# An antibody against a helix and loop site on an AraC/XylS-type protein

A helical tyrosine, with a ring to pack against and a hydroxyl to hydrogen bond, is the most distinctive residue of this site. The target is an HTH AraC/XylS-type domain-containing protein from Chitinophagaceae, and the binder is an antibody Fv. All structures and binding effects here are computed, so they are plausible estimates rather than measurements.

Target: MTNHNHYTLYVLQAVELVKQQIETDPFKHRMCKELLELITPVNRKILEKAFKELYGYRIKAYQVKQRLAFSKNYLQEGMPVKRVAAKCYYRSQSAYCTAFKKEFGLTPTEWIRIIIQRTPPMLN

Starting antibody: VH: QVQLVESGGVVVQPGGSLRLSCAASGFTFSDYYMHWVRQAPGKGLEWVSLINPDGGGAHYSDSVKGRFTISRDNSKNSLYLQMNSLRTEDTALYYCAKDIYEKIRDTGFAAWGQGTLVTVSS VL: QSVLTQPPSASGTPGQRVTISCSGSSANGVLKTANWYQHLPGTAPKLLIYSNNKRPSGVPDRFSGSKSGTSASLAISGLQSEDEADYYCAALARNFAWVFGGGTKLTVL

Predicted structure:
Amino acid sequence: MTNHNHYTLYVLQAVELVKQQIETDPFKHRMCKELLELITPVNRKILEKAFKELYGYRIKAYQVKQRLAFSKNYLQEGMPVKRVAAKCYYRSQSAYCTAFKKEFGLTPTEWIRIIIQRTPPMLN
Amino acid sequence: QVQLVESGGVVVQPGGSLRLSCAASGFTFSDYYMHWVRQAPGKGLEWVSLINPDGGGAHYSDSVKGRFTISRDNSKNSLYLQMNSLRTEDTALYYCAKDIYEKIRDTGFAAWGQGTLVTVSS
Amino acid sequence: QSVLTQPPSASGTPGQRVTISCSGSSANGVLKTANWYQHLPGTAPKLLIYSNNKRPSGVPDRFSGSKSGTSASLAISGLQSEDEADYYCAALARNFAWVFGGGTKLTVL
């Protein structure tokens, strides 16, 4: 409840900005380190501690979570799963599908199938 | 008693380099963000750069980014500004400034030195 | 590009109350904390107000600050001849750059 009183304005502003940047474009920076070094002079250990305390995630974990959530939009638009995996910085489609299933409980292909079933074909 | 003493300001030609120093005393130097702020003749105050307490993070105004480097040596209670590719518009009185205590929410330039004059002219 | 806009000048007579405005843009988030500095020619600037309305030790209580939305204000009551100086607002922008206003030259008539 009073944790915000332990942090300078620099730290509070940094965690808010990092969170907003990840939510706005989780793909802009491949490495979390690049994002942090570009946008804030705040010491990384202090920033990680504050981010986890205020938002409940390590910064990298939050970035990964946001990337997987955003990838659903690309799947809905019909982007091939292989291309979505590359856009999310996975080495392989298999690695992406594993991470997606871990996060959402089903594979990208299974998730796409659910969307198709909600829009039944006009000619049957 | 907080004291900040800048030095190193001289006349230098455009394209030249110069290093400013600021000697700090009367406070625990390593606990504070430190700043450089400048004032060109007949102009207002312009923030130049800041550096975090451990020296590992810094930020710059767009007017100096890529040309100036702020640094600190906490064992010597000293702040530095390395100025490269100097331009006539860098002519100014350069102040060293101490931020408010890092562990308090507040921010601002709580203490200032007397300034050191840099003149960039051919 | 963050800009803090101040009137270039202000004036008052001894004993009066004068206010100096500082207007920012919400685009860069510069509105969380406003500082005010007094600058007497030939001396270092002096912190007058920090965190919108707080005074450092040694600053008389006739100096007060306030903030509303995108604007900050410095008020000087009981104006004195030694208050004739340049006054700057400043704020930390969202990109971690500090921004000063253009300054207000206060004349005591």

Numbering is sequential along each chain. Antibody residues are labelled heavy or light, and unlabelled residues are the target's. Each round is compared with the parent sequence, the best design so far.

## Tyr10 and the adjoining helix

Round 1 combines heavy Y33F, L50N and G57N, and predicted affinity falls sharply. In the parent, heavy Tyr33 (CDR-H1) packs on Tyr10. In CDR-H2, heavy Leu50 rests against Tyr10 and Pro41, while heavy Gly57 grazes Pro41. A polar asparagine may suit these rings poorly, but the variant has no reliable pose and no substitution can be singled out.

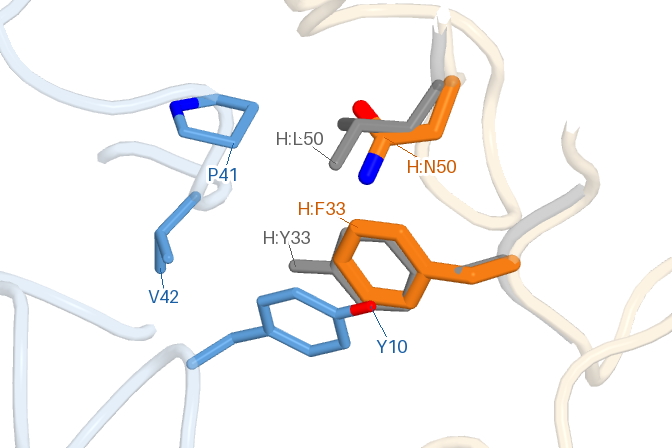
Heavy Y33F and L50N overlaid on the parent pose near Tyr10, Pro41 and Val42, with old side chains gray, new ones orange and target residues blue. These views use one predicted model apiece and draw its polar contacts as dashes; the text goes by what most predictions agree on, which may be fewer bonds.

Heavy R105P, in round 2, is predicted to be strongly deleterious. Heavy Arg105 (CDR-H3) lies against Leu12 and shares a backbone hydrogen bond with Leu9. Proline lacks an amide hydrogen and restricts the backbone, which may disrupt this loop arrangement, although no trustworthy pose shows how.

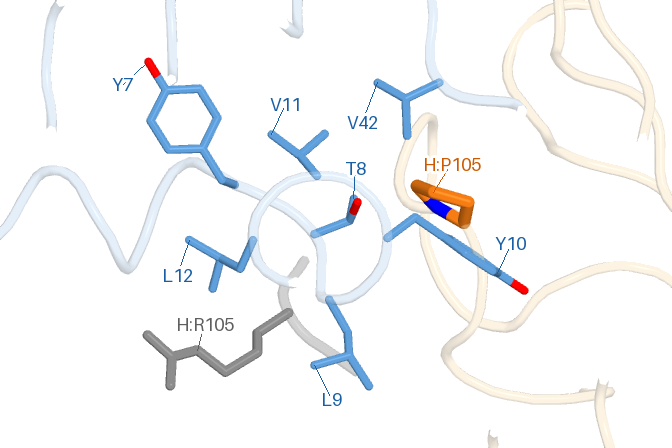
Heavy R105P overlaid on the parent pose near Leu9 and Leu12.

With heavy Y33F, D99S and R105L in round 3, the modelled interaction gets much weaker. Besides altering the Tyr10 and Leu12 packing partners, this shortens heavy Asp99 (CDR-H3), which hydrogen bonds to Tyr10. Serine may not reach the hydroxyl, but the placement is too uncertain to tell.

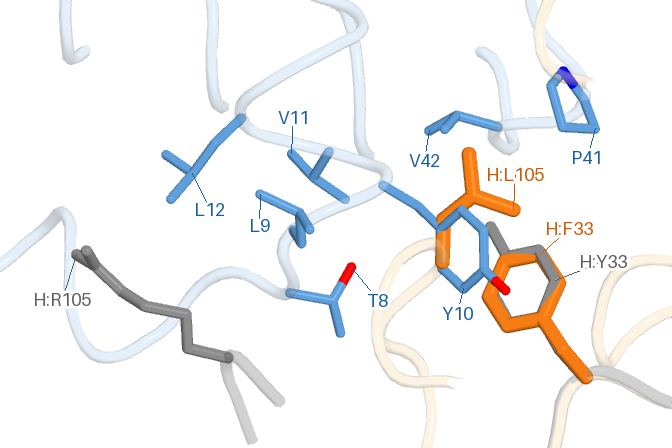
Heavy R105L and Y33F overlaid on the parent pose near Tyr10 and Leu12.

Round 4 introduces heavy D106P, and predicted affinity falls steeply. Heavy Asp106 has no stable target contact, so lost contacts cannot explain this. Proline perhaps distorts CDR-H3, and the model cannot place the variant confidently.

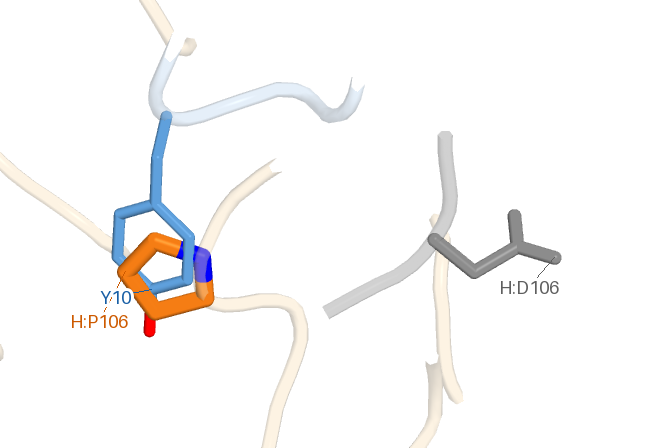
Heavy D106P overlaid on the parent pose, with Tyr10.

In round 5, heavy Y33M makes the modelled interaction far weaker. A flexible thioether replaces the ring packed on Tyr10, and no dependable pose remains. In this background, methionine apparently cannot stand in for tyrosine.

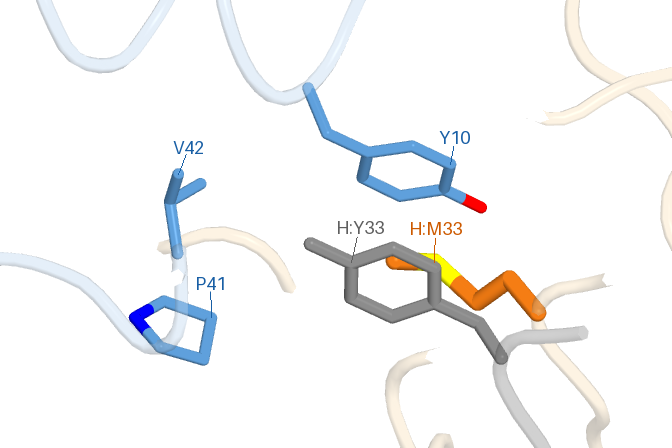
Heavy Y33M beside Tyr10, Pro41 and Val42.

Heavy L50W and D99V with light F96L, in round 6, are predicted to be highly deleterious. Light Phe96 (CDR-L3) bridges Tyr10, Gln13 and Ala14 to the stretch from Ile39 to Pro41. Leucine offers less surface, tryptophan may crowd Tyr10 and Pro41, and valine cannot make the aspartate's hydrogen bond. With the pose unresolved, any could be responsible.

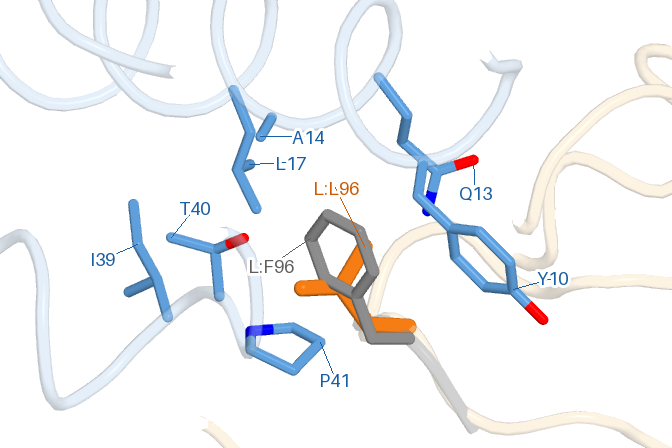
Light F96L overlaid on the parent pose among Tyr10, Gln13, Ala14 and Pro41.

Round 7 joins heavy Y33F to light K32L and A93G, and predicted affinity again falls a long way. Leucine cannot keep the salt bridge from light Lys32 (CDR-L1) to Glu16, and glycine may loosen CDR-L3 where the light Ala93 backbone bonds to Gln13. No convincing pose emerges, and the starting antibody remains the parent.

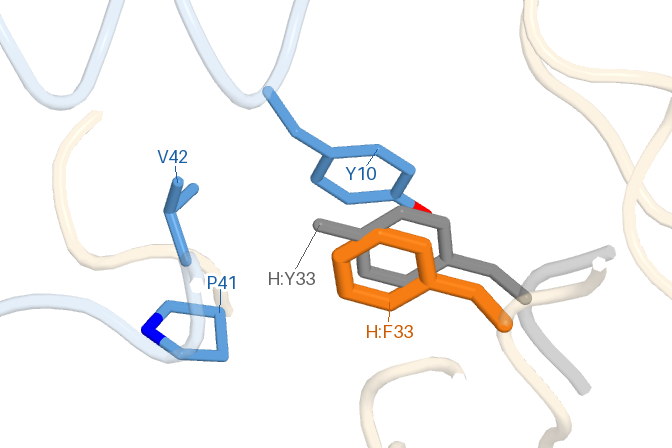
Heavy Y33F beside Tyr10, Pro41 and Val42.

Round 8 combines heavy Y33M, I100D and R105P, which are predicted to be beneficial and enter the parent sequence. Heavy Met33 still packs on Tyr10. Heavy Asp100 brushes Thr8 and Tyr10, where isoleucine had no steady contact, while heavy Pro105 gives up Leu9 and Leu12.

Elsewhere, the heavy Tyr101 backbone gains a hydrogen bond to Thr8, and heavy His59 settles on Thr40 and Pro41. Lost are the contacts of heavy Thr107 with Leu9, light Arg94 with Gln20, and light Phe96 with Ile39. Since heavy Y33M and R105P each fare badly alone, the gain seems to depend on the combination, perhaps through a rearranged CDR-H3.

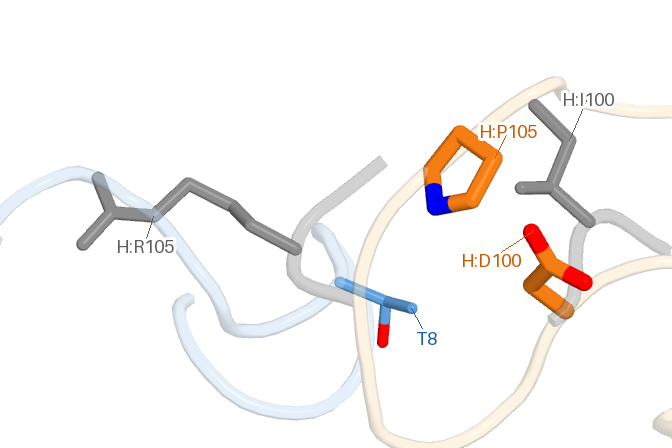
Heavy R105P and I100D near Thr8, with the earlier antibody overlaid on the new pose.

Light R94K, in round 9, is predicted to be neutral and is not retained. Both residues hydrogen bond to Gln13 through the backbone, which probably explains why either basic side chain serves.

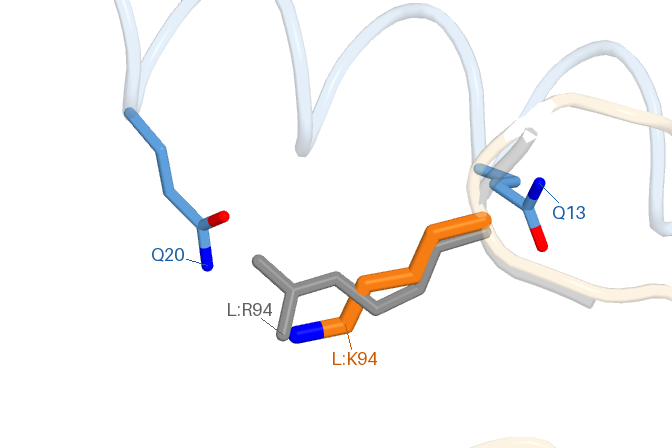
Light R94K near Gln13 and Gln20.

## Around Pro41 and Tyr10

Round 10 makes heavy L50P, and the modelled interaction gets stronger, so it is carried forward. Leucine packs on Pro41, whereas proline has no steady target contact. Heavy His59 also leaves Thr40, and heavy Tyr101 leaves Val42. These losses do not explain the gain, which might reflect the shape of CDR-H2.

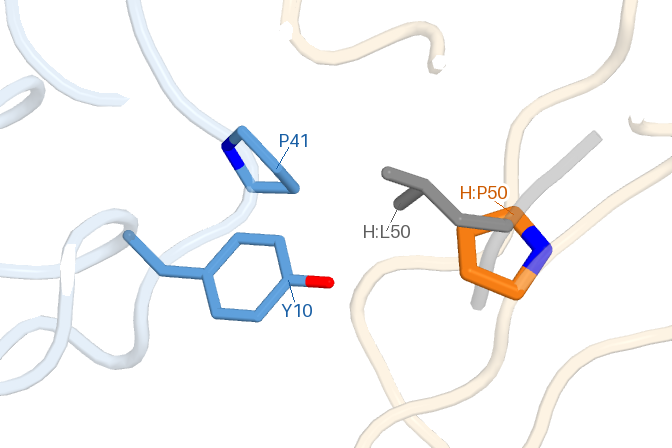
Heavy L50P near Tyr10 and Pro41.

With heavy F109M in round 11, predicted affinity holds roughly level, and the parent stands. Methionine loses the ring's marginal contact with Tyr10, while nearby heavy Asp106 gains packing on Thr8 and a hydrogen bond to the Leu9 backbone. This CDR-H3 position appears not to need an aromatic residue.

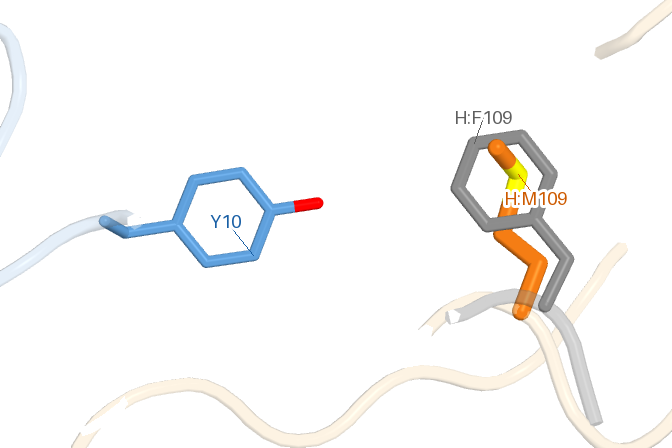
Heavy F109M near Tyr10.

Heavy G57P, in round 12, is predicted to be deleterious. Both residues merely skim Pro41, so contacts offer no explanation. The CDR-H2 turn may need a backbone conformation that proline cannot adopt.

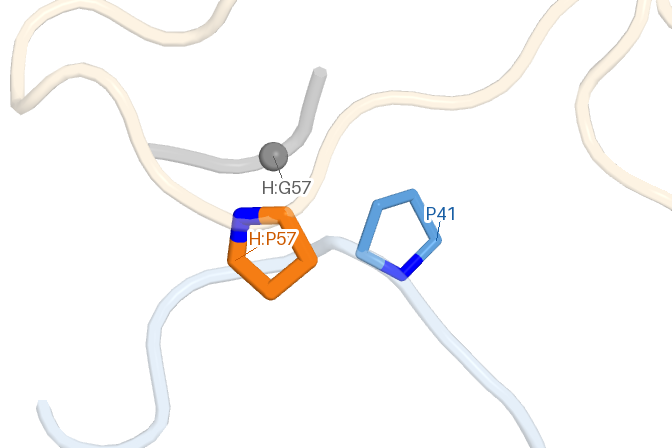
Heavy G57P beside Pro41.

## The N-terminal loop and the Lys49 helix

For round 13, heavy D100E and K103D accompany light A93G, and the modelled interaction becomes much weaker. In the parent, heavy Lys103 (CDR-H3) packs on His6 and Tyr7, close to the like charge of Lys49. Aspartate would remove that repulsion but offers little packing surface. The other substitutions lengthen the side chain beside Thr8 and Tyr10 and may loosen the backbone at Gln13. Without a reliable pose, the cause stays open.

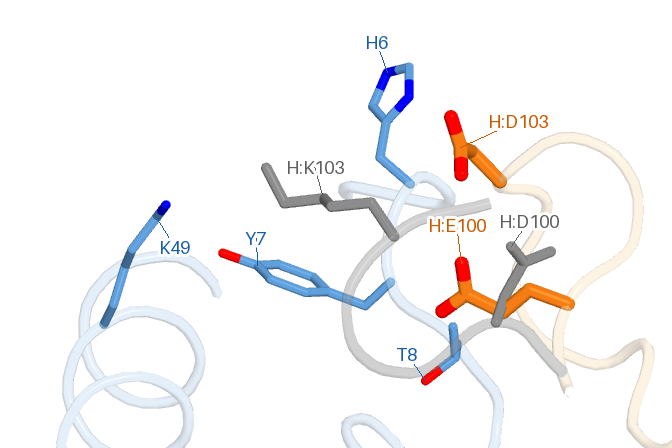
Heavy K103D and D100E overlaid on the parent pose near His6, Tyr7, Thr8 and Lys49.

Round 14 tries heavy G57S and K103D with light P56L, and predicted affinity falls heavily, again leaving the placement uncertain. Heavy Gly57 scarcely meets Pro41, and light Pro56 (CDR-L2) makes no lasting contact. Heavy K103D, shared with the previous round, is a plausible cause but is never tested alone.

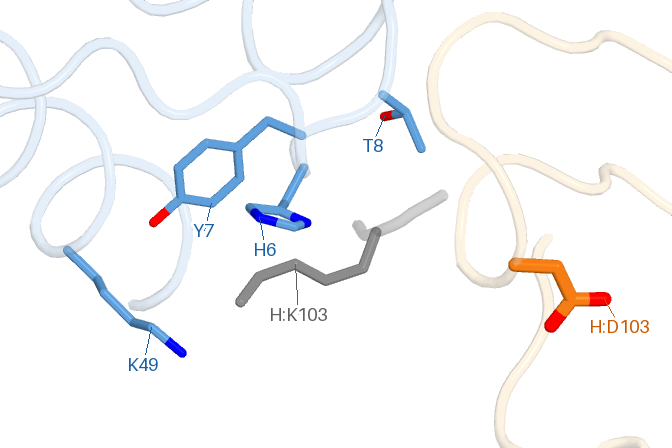
Heavy K103D overlaid on the parent pose near His6, Tyr7 and Lys49.

In round 15, heavy K103R, I104G and F109M are combined, predicted affinity rises, and all are kept. Heavy Arg103 preserves the packing on His6 and Tyr7, and adds a hydrogen bond to Tyr7 and a salt bridge to Glu53. Heavy Gly104 loses isoleucine's packing on His6 but keeps the backbone hydrogen bond. Heavy Met109 again loses the faint Tyr10 contact.

Packing also develops between heavy Tyr101 and Tyr10, heavy Glu102 and Tyr7, and heavy Asp106 and Thr8. Heavy His35 and Asp99 lose their hydrogen bonds to Tyr10, and the latter its packing too. Arginine's long reach and guanidinium group plausibly help, although its effect is not isolated.

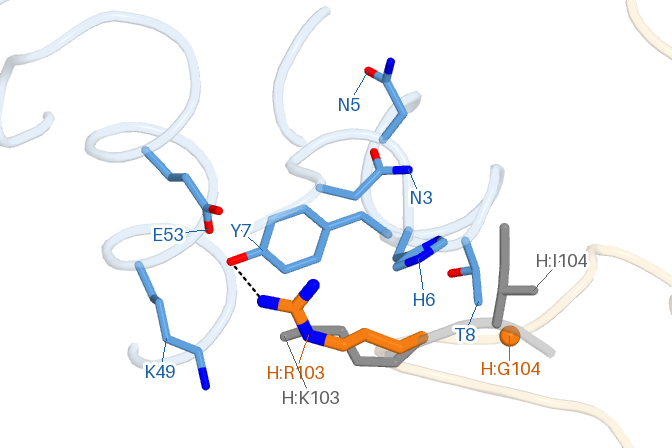
Heavy K103R and I104G near His6, Tyr7, Lys49 and Glu53.

## The site as a whole

The round 15 design is the best overall, with a confidently modelled interface and a predicted interaction far stronger than at the start. It carries heavy Y33M, L50P, I100D, K103R, I104G, R105P and F109M, with the light chain unchanged.

Final antibody: VH: QVQLVESGGVVVQPGGSLRLSCAASGFTFSDYMMHWVRQAPGKGLEWVSPINPDGGGAHYSDSVKGRFTISRDNSKNSLYLQMNSLRTEDTALYYCAKDDYERGPDTGMAAWGQGTLVTVSS VL: QSVLTQPPSASGTPGQRVTISCSGSSANGVLKTANWYQHLPGTAPKLLIYSNNKRPSGVPDRFSGSKSGTSASLAISGLQSEDEADYYCAALARNFAWVFGGGTKLTVL

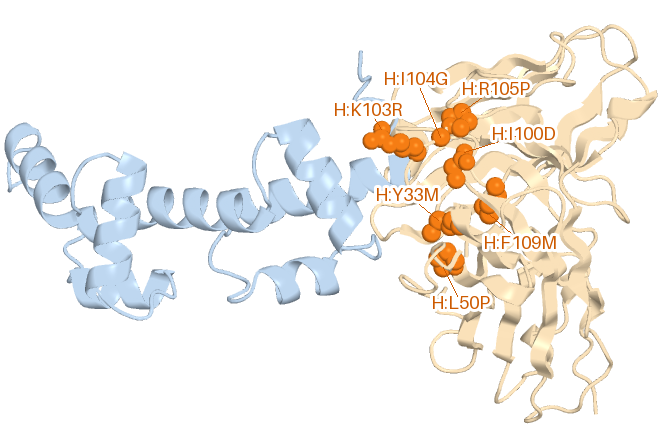
The final complex, with the target pale blue, the antibody pale orange and substituted side chains as orange spheres.

The predictions favor surrounding Tyr10 with aromatic and nonpolar side chains, here heavy Met33 and Tyr101 and light Leu92 and Phe96. Light Phe96 also spans the helix and the Pro41 loop, which heavy Asn52 and Asp54 hold by hydrogen bonds to the Pro41 backbone and Asn43. Gln13 is met by the backbone of light residues 93 and 94.

Along the N-terminal loop, the models favor CDR-H3 backbone bonds to His6 and Thr8, together with long charged side chains that pack on Tyr7: heavy Glu102 pairs with Lys49, and heavy Arg103 with Glu53. They disfavor proline at heavy positions 57 and 106 in the backgrounds tried and, less certainly, aspartate at heavy 103. Heavy Y33M and R105P are best avoided singly, being favored only together and alongside heavy I100D.